A nanobody against the carrier domain of pynA

A phenylalanine on a short helical stretch, flanked by a leucine and an aspartate, marks this site on the carrier domain of pynA, a hybrid PKS-NRPS synthetase from Aspergillus niger. All structures and binding outcomes here are computed, and none comes from an experiment.

Target sequence: ERTTLVLSAFIEKVADVLSVSVDSIESANPLSAYGLDSIIAVEFRKWFSRSVGVEIALFDVLGAPSIFALVTKASGLI

Starting nanobody: QVQLQESGGGLVEAGGSLRLSCLGSGLAIRNYNMGWFRQAPGKEREFVASISKTGSSTNYADSVKGRFTISRDNAKNTVYLQMSSLKPEDTAVYYCAGELRDDGLVWGQGTQVTVSS

A model of the two together, with the target as the first chain:
């Protein structure tokens, strides 16, 4: 439930930052599939901090095996 | 001046092993999440592995999972990358990195790994 809401919001953020359509994003894929770099990873860490209220490590954003796994970790910190 | 120093790179045959070290010469690494990245010629620098400051959590890129192991020895102020079953596509400059509190990364100078077929 909470994870579903965060996932939906994060996918929209990913689409916006990486300039791809929401339809092209699969939550089973890592962010690296969409052109993640360390600069973009900071943007996503800041988004989790400001929009979700959770502190995710930069290296967790960079290294998460999937978007779903990252969001699940973030939702567990709420 | 230099906060992180990598060593242990070299030339190795495919299927071989190397152990990279990252010494925190100007940085107390126990306070930071640490990671390894690599950059092959003509490619962007890519994430390889990371380890949390407590050592309780690790991440690996899919391309190295099962072959590489990241570890840390806080008493020696050192992070390691044990690389096994090396392939020619692992050829790259390997960089150690530390995750600073303010979203910054501190980088080492890099160590060359060359895997011959």
């Amino acid at each position: 439930e909470r994870t579903t809401l965060v996932l939906s919001a994060f996918i929209e953020k990913v689409a916006d930052v990486l300039s791809v359509s929401v339809d092209s994003i699969e939550s089973a894929n890592p962010l690296s599939a969409y052109g993640l770099d360390s600069i973009i990873a900071v943007e996503f860490r800041k988004w989790f901090s400001r929009s979700v209220g959770v502190e995710i490590a930069l290296f967790d954003v960079l290294g998460a095996p999937s978007i779903f796994a990252l969001v699940t970790k973030a939702s567990g910190l709420i | 001046q230099v906060q992180l120093q990598e060593s242990g790179g070299g030339l190795v045959e495919a299927g071989g092993s190397l152990r990279l070290s990252c010494l925190g010469s100007g940085l107390a690494i126990r306070n930071y999440n640490m990671g390894w990245f690599r950059q092959a010629p003509g490619k962007e620098r890519e994430f390889v592995a990371s380890i949390s400051k407590t050592g309780s959590s690790t991440n690996y890129a899919d391309s190295v999972k099962g072959r590489f192991t990241i570890s840390r020895d806080n008493a020696k102020n050192t992070v390691y990358l044990q690389m096994s079953s090396l392939k020619p596509e692992d050829t790259a400059v390997y960089y150690c990195a530390g995750e600073l509190r303010d979203d910054g990364l501190v980088w080492g100078q890099g160590t060359q790994v060359t895997v011959s077929s």

Numbering runs sequentially along each chain and follows no antibody scheme. That phenylalanine is target F59, and at the start the binder's N33, F37, S50, E99 and L105 surround it. Binder F37 and F47 meet target L62, binder N59 hydrogen-bonds to target D60, binder E99 hydrogen-bonds to the backbone of target L58 and F59, and binder D103 forms a salt bridge with target R45. Every mutation is in the binder, and each mutant is built on and compared with the best design so far.

What does M34W, a larger side chain in CDR1, do?

Prediction: Computed binding goes up. Methionine and tryptophan both only graze target F59, while binder D103 loses its hold on target V42 and R45, and binder E99 its hydrogen bond to the F59 backbone. These contacts do not explain the gain. M34W is carried forward.

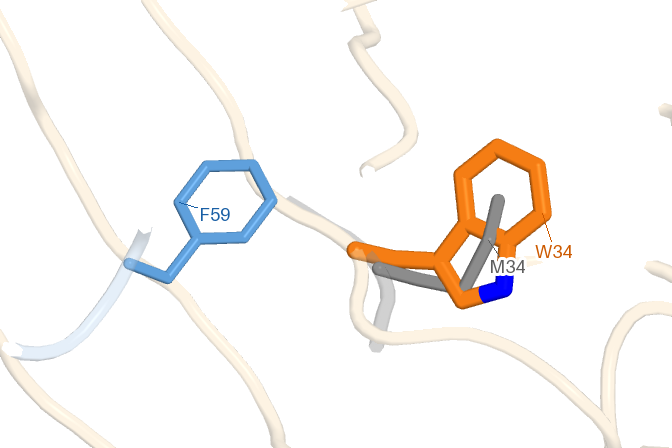
M34W beside target F59, with the old side chain in gray, the new one in orange and target residues in blue. Throughout, dashed lines are the polar contacts of just the one model drawn; the text follows the consensus of the predictions, so the two can differ.

What follows from R101G+D103E in CDR3?

Prediction: Computed binding goes down. Binder R101 had no stable contact, and the glycine just brushes target R45. The longer acid at 103 comes near target V42, R45 and K46 but forms no salt bridge, so little is gained at the interface. Both mutations are dropped.

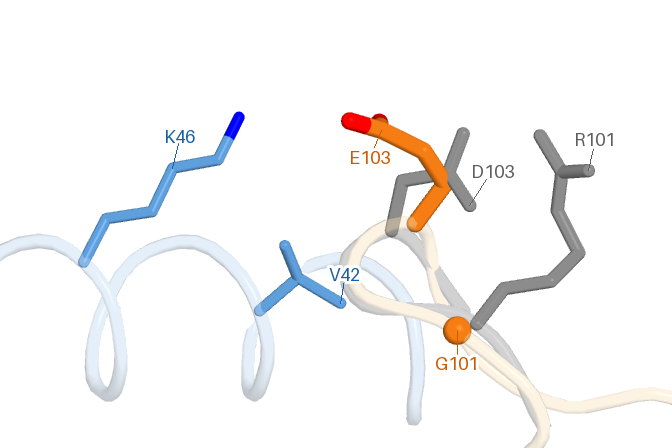
R101G+D103E with target V42 and K46.

How does the design respond to L105F, an aromatic ring in CDR3?

Prediction: Computed binding goes down sharply. The leucine rested against target L58 and F59, and with phenylalanine the complex cannot be modelled reliably. A ring suits a hydrophobic patch chemically, but the loop as it stands may be unable to position it. The leucine stays.

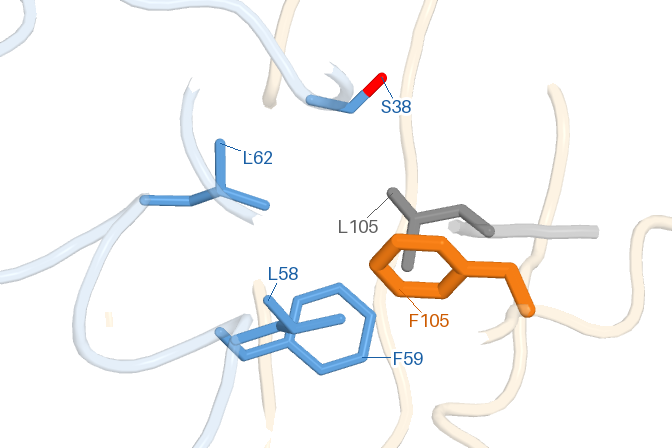
L105F with target S38, L58, F59 and L62.

What about A28T+L105F, which adds a CDR1 change?

Prediction: Again, computed binding goes far down. Binder A28 had no lasting contact with the target, and the binding mode remains uncertain. The threonine does not rescue the ring, and the mutant is discarded.

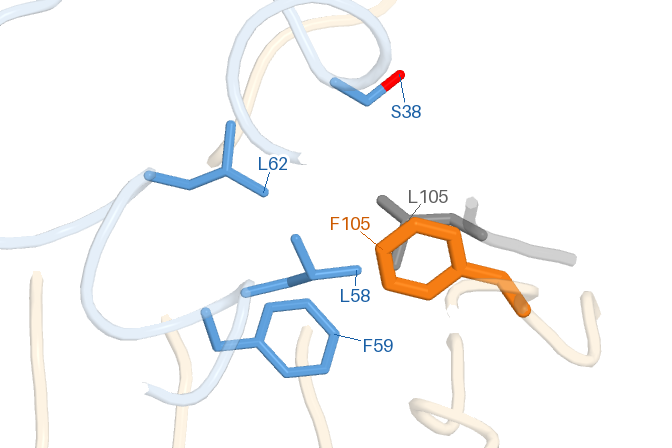
L105F, from A28T+L105F, with target S38, L58, F59 and L62.

What does R101G in CDR3 do alone?

Prediction: It sends computed binding down. A side chain with no stable contact gives way to a glycine that skims target R45. Glycine makes a loop more flexible, which may be a cost when no firm contact repays it. The arginine remains.

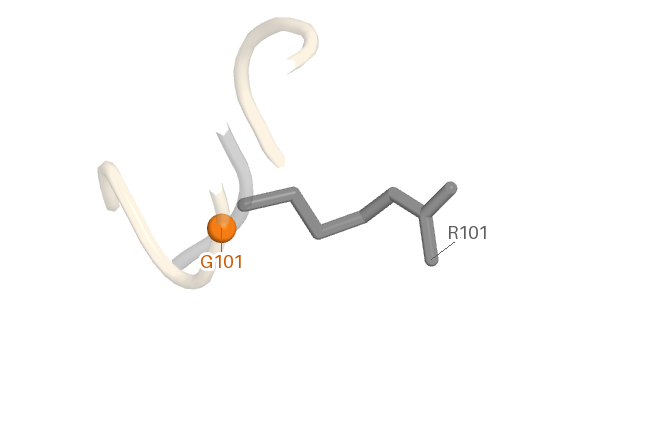
R101G, with no target residue near enough to be drawn.

What happens with S50R in CDR2?

Prediction: Computed binding goes down steeply. The small serine sat against target F59, and with arginine no dependable placement is found. Target D60 could in principle pair with the new charge, but there is probably too little room beside the ring. S50 is kept.

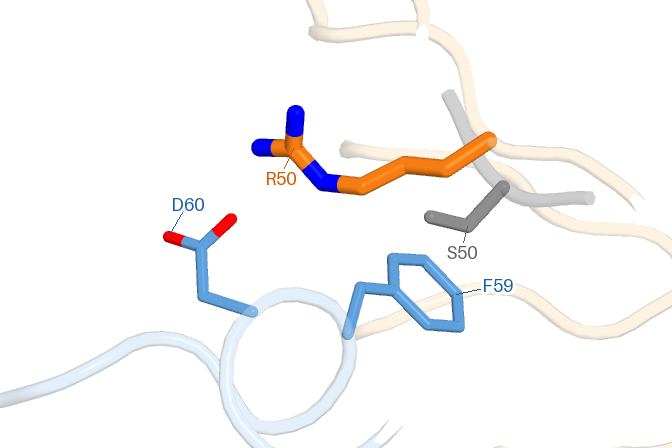
S50R with target F59 and D60.

How does G35N+S57F+A97G, with a mutation in each CDR, fare?

Prediction: Computed binding goes down by a wide margin. Binder G35 and A97 lay at the edge of target F59, and binder S57 lightly met target D60 and K73. The mutant's position on the target is unresolved. Asparagine may crowd F59, or the new ring may sit poorly by charged residues, but the causes cannot be separated. Nothing is retained.

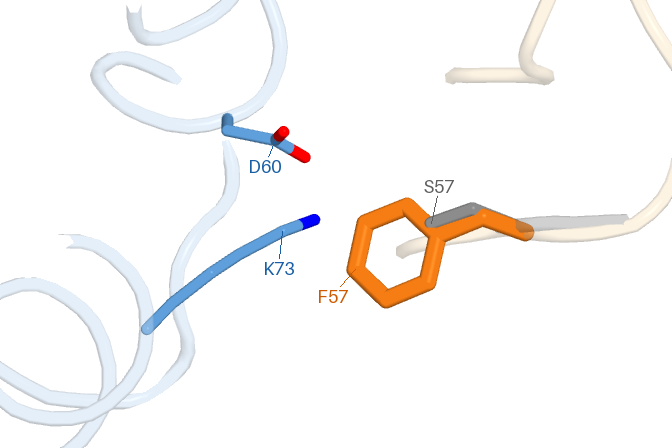
S57F, laid onto the earlier design's pose, with target D60 and K73.

What comes of R101G+D103E+L105F, all in CDR3?

Prediction: Computed binding goes up greatly. Binder F105 keeps the leucine's contacts with target L58 and F59 and extends to S38 and L62. Binder G101 lies lightly against target V42, R45 and L58, while E103 has no stable partner. Elsewhere, binder D102 forms a salt bridge with target R45, binder F37 reaches target S38, and binder E99 regains its hydrogen bond to the F59 backbone.

Both L105F and R101G+D103E lowered computed binding separately, so the gain belongs to the combination. Plausibly the altered loop can now seat the ring and turn D102 toward R45. Whether D103E is needed is untested. This mutant becomes the best design so far.

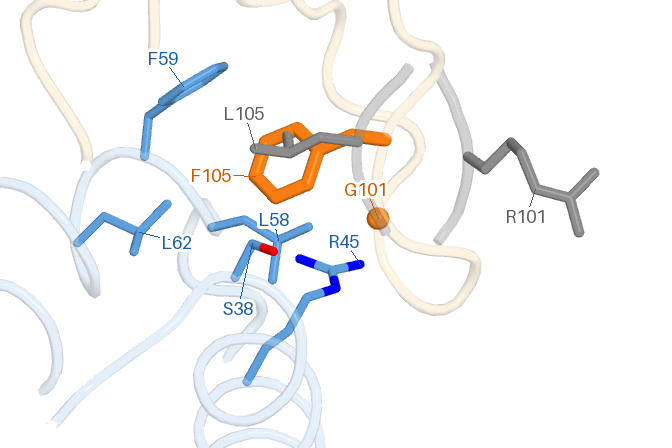
L105F and R101G with target S38, R45, L58, F59 and L62.

What is the effect of N59Y+A97G+E99T, across CDR2 and CDR3?

Prediction: Computed binding goes a long way down. Binder N59 hydrogen-bonded to target D60 and the F59 backbone, E99 bonded to the backbone of target L58 and F59, and A97 grazed F59. The mutant has no reliable docking. Tyrosine is probably too bulky and threonine too short to keep those bonds, though neither is tested alone. All three are dropped.

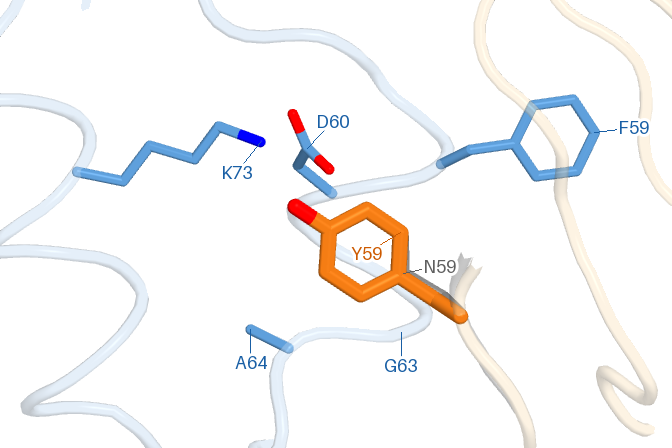
N59Y, laid onto the earlier design's pose, with target F59, D60, G63, A64 and K73.

And S50N+N59R+A97K, in the same two loops?

Prediction: For this mutant, computed binding goes down heavily, and no trustworthy complex emerges. Binder S50 and A97 were small neighbours of target F59, and binder N59 fitted against target G63 while making its hydrogen bonds. All three replacements are larger and two are charged, so crowding is a reasonable guess. The mutant is set aside.

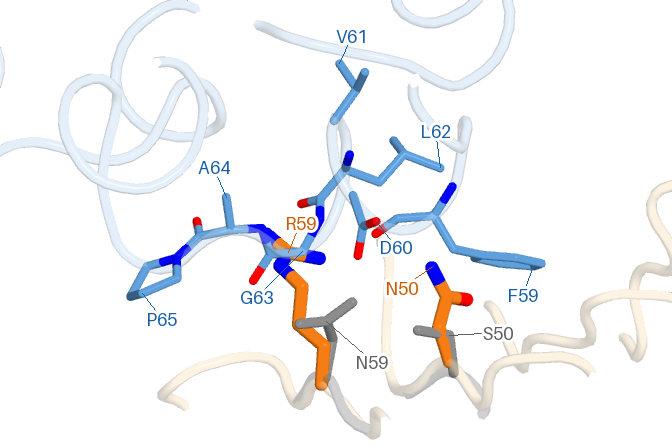
N59R and S50N, laid onto the earlier design's pose, with target F59 through P65.

What does G35V+N59D do in CDR1 and CDR2?

Prediction: Computed binding goes down markedly, leaving the binding mode in doubt. Valine adds bulk where glycine bordered target F59. Aspartate keeps asparagine's shape but cannot donate its side-chain hydrogen bonds, and would put a negative charge by target D60. Either could be responsible, and neither is kept.

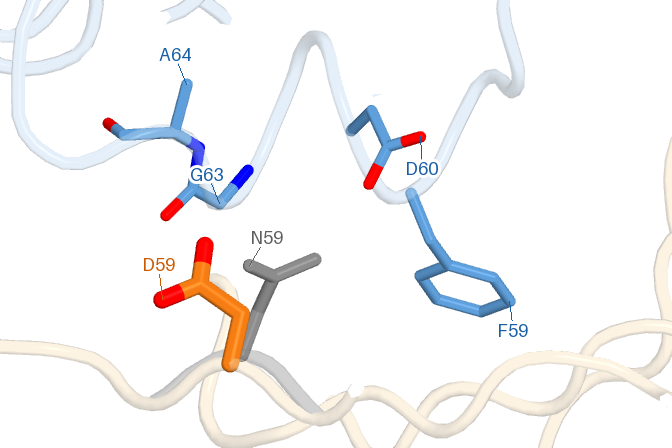
N59D, laid onto the earlier design's pose, with target F59, D60, G63 and A64.

How does S57N+E99F+G101Y, in CDR2 and CDR3, compare?

Prediction: Computed binding goes far down, with no settled placement. Binder S57 only skimmed target K73. Phenylalanine lacks the carboxylate with which binder E99 can bond to the target backbone, and tyrosine may overfill the space by target R45 and L58. The blame cannot be assigned, and the design stays as it was.

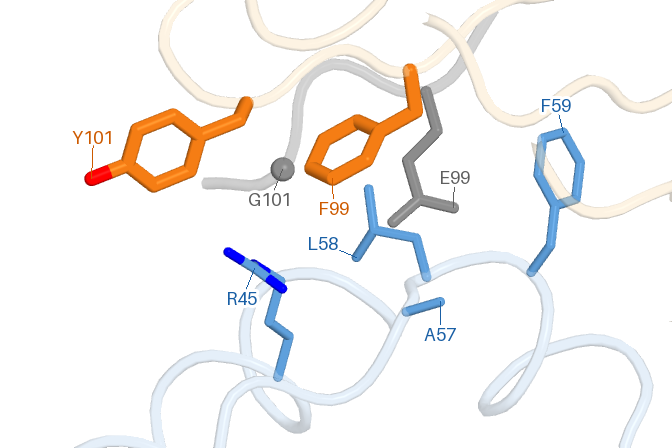
E99F and G101Y, laid onto the earlier design's pose, with target R45, A57, L58 and F59.

What results from G35I+E99D+G104L, in CDR1 and CDR3?

Prediction: Computed binding goes down sharply, and the complex is poorly defined. Aspartate keeps the charge of binder E99 but may fall short of the target backbone. Large side chains also replace the glycines bordering target F59 (binder 35) and target V42 and L58 (binder 104), so clashes are equally plausible. None is carried forward.

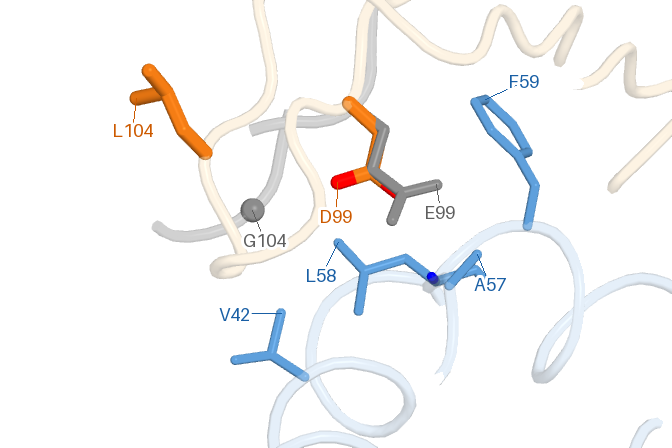
E99D and G104L, laid onto the earlier design's pose, with target V42, A57, L58 and F59.

What happens to CDR3 with D102G+F105L?

Prediction: Computed binding goes down. Glycine gives up the salt bridge to target R45 and the contact with K46. Leucine still meets target L58 and F59 but no longer S38 or L62, and binder F37 and W107 also lose S38. Binder E99 now pairs with R45, and E103 makes a backbone hydrogen bond to it, apparently without making up the loss. D102 and F105 stay, though their separate worth is unknown.

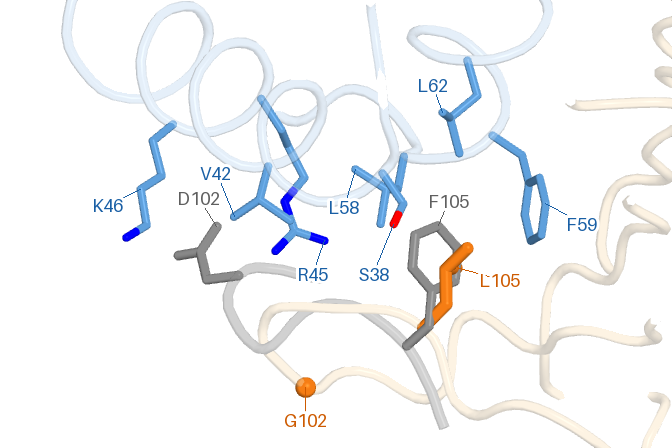
F105L and D102G with target S38, V42, R45, K46, L58, F59 and L62.

What about W34M+K53R, restoring the CDR1 methionine and changing CDR2?

Prediction: Computed binding goes up. Position 34 grazes target F59 as before, and neither lysine nor arginine at 53 has a stable target contact. The contacts offer no explanation. Since tryptophan was favored earlier, neither residue at 34 can be called generally better. Both mutations are carried forward.

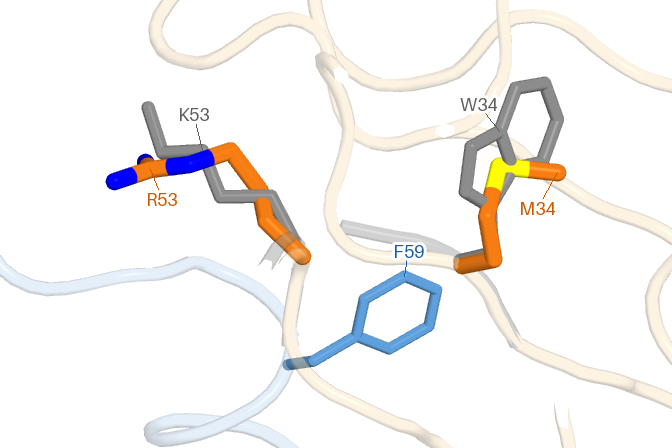
W34M and K53R with target F59.

What does M34L+G101V, in CDR1 and CDR3, bring?

Prediction: Computed binding goes down steeply, and no reliable complex is modelled. Binder M34 had only a marginal contact with target F59. A branched valine may restrict the loop where glycine passed close to target V42, R45 and L58, but leucine's part cannot be excluded. The mutant is discarded.

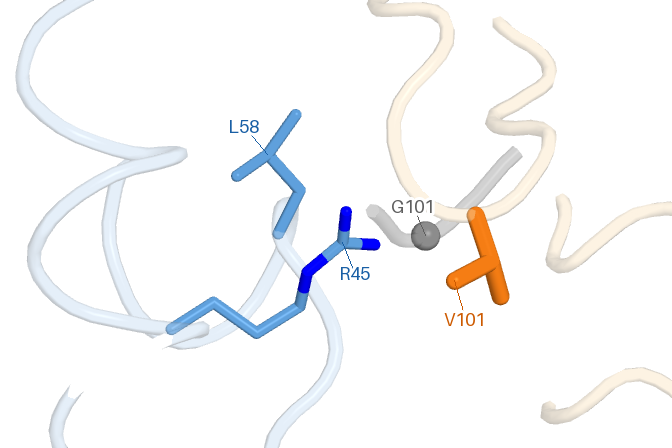
G101V with target R45 and L58.

The best design overall is the one left by W34M+K53R. It differs from the start by K53R+R101G+D103E+L105F, its computed binding is far higher, and its interface is predicted with confidence.

Final nanobody: QVQLQESGGGLVEAGGSLRLSCLGSGLAIRNYNMGWFRQAPGKEREFVASISRTGSSTNYADSVKGRFTISRDNAKNTVYLQMSSLKPEDTAVYYCAGELGDEGFVWGQGTQVTVSS

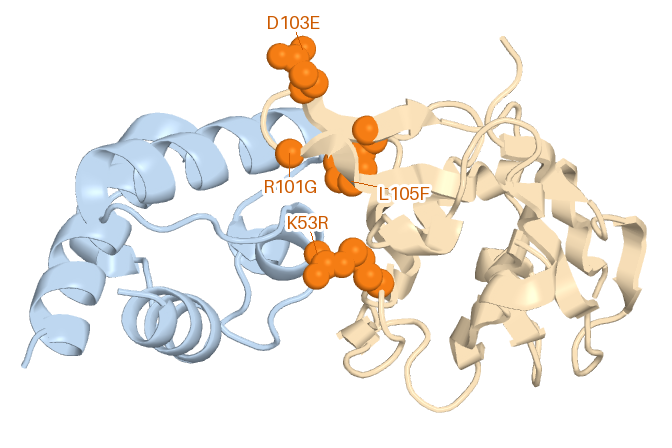
The final complex, target in pale blue and binder in pale orange, with side chains that differ from the start as orange spheres.

The predictions favor a binder that encloses target F59 and covers the neighbouring L58, L62 and S38. Aromatic binder residues F37, F47, F105 and W107 do much of this, with N33 and S50 beside the F59 ring. F105 is favored only in company with G101 and E103, so these CDR3 residues are best treated as a unit.

Around that patch, the predictions favor polar side chains of the right reach: asparagine at binder 59 for target D60 and the F59 backbone, glutamate at 99 for the backbone of target L58 and F59, and aspartate at 102 for target R45. Binder E44 remains near the like-charged target D37, a possible repulsion that no mutant tests.

They disfavor arginine at binder 50. Mutants that replace N59 or E99, alter A97, or add bulk at G35, G104 or the new G101 all have much lower computed binding, though each carries other mutations too. Those positions are best left as they are, with small residues bordering target F59 and the hydrogen bonds to the target backbone intact.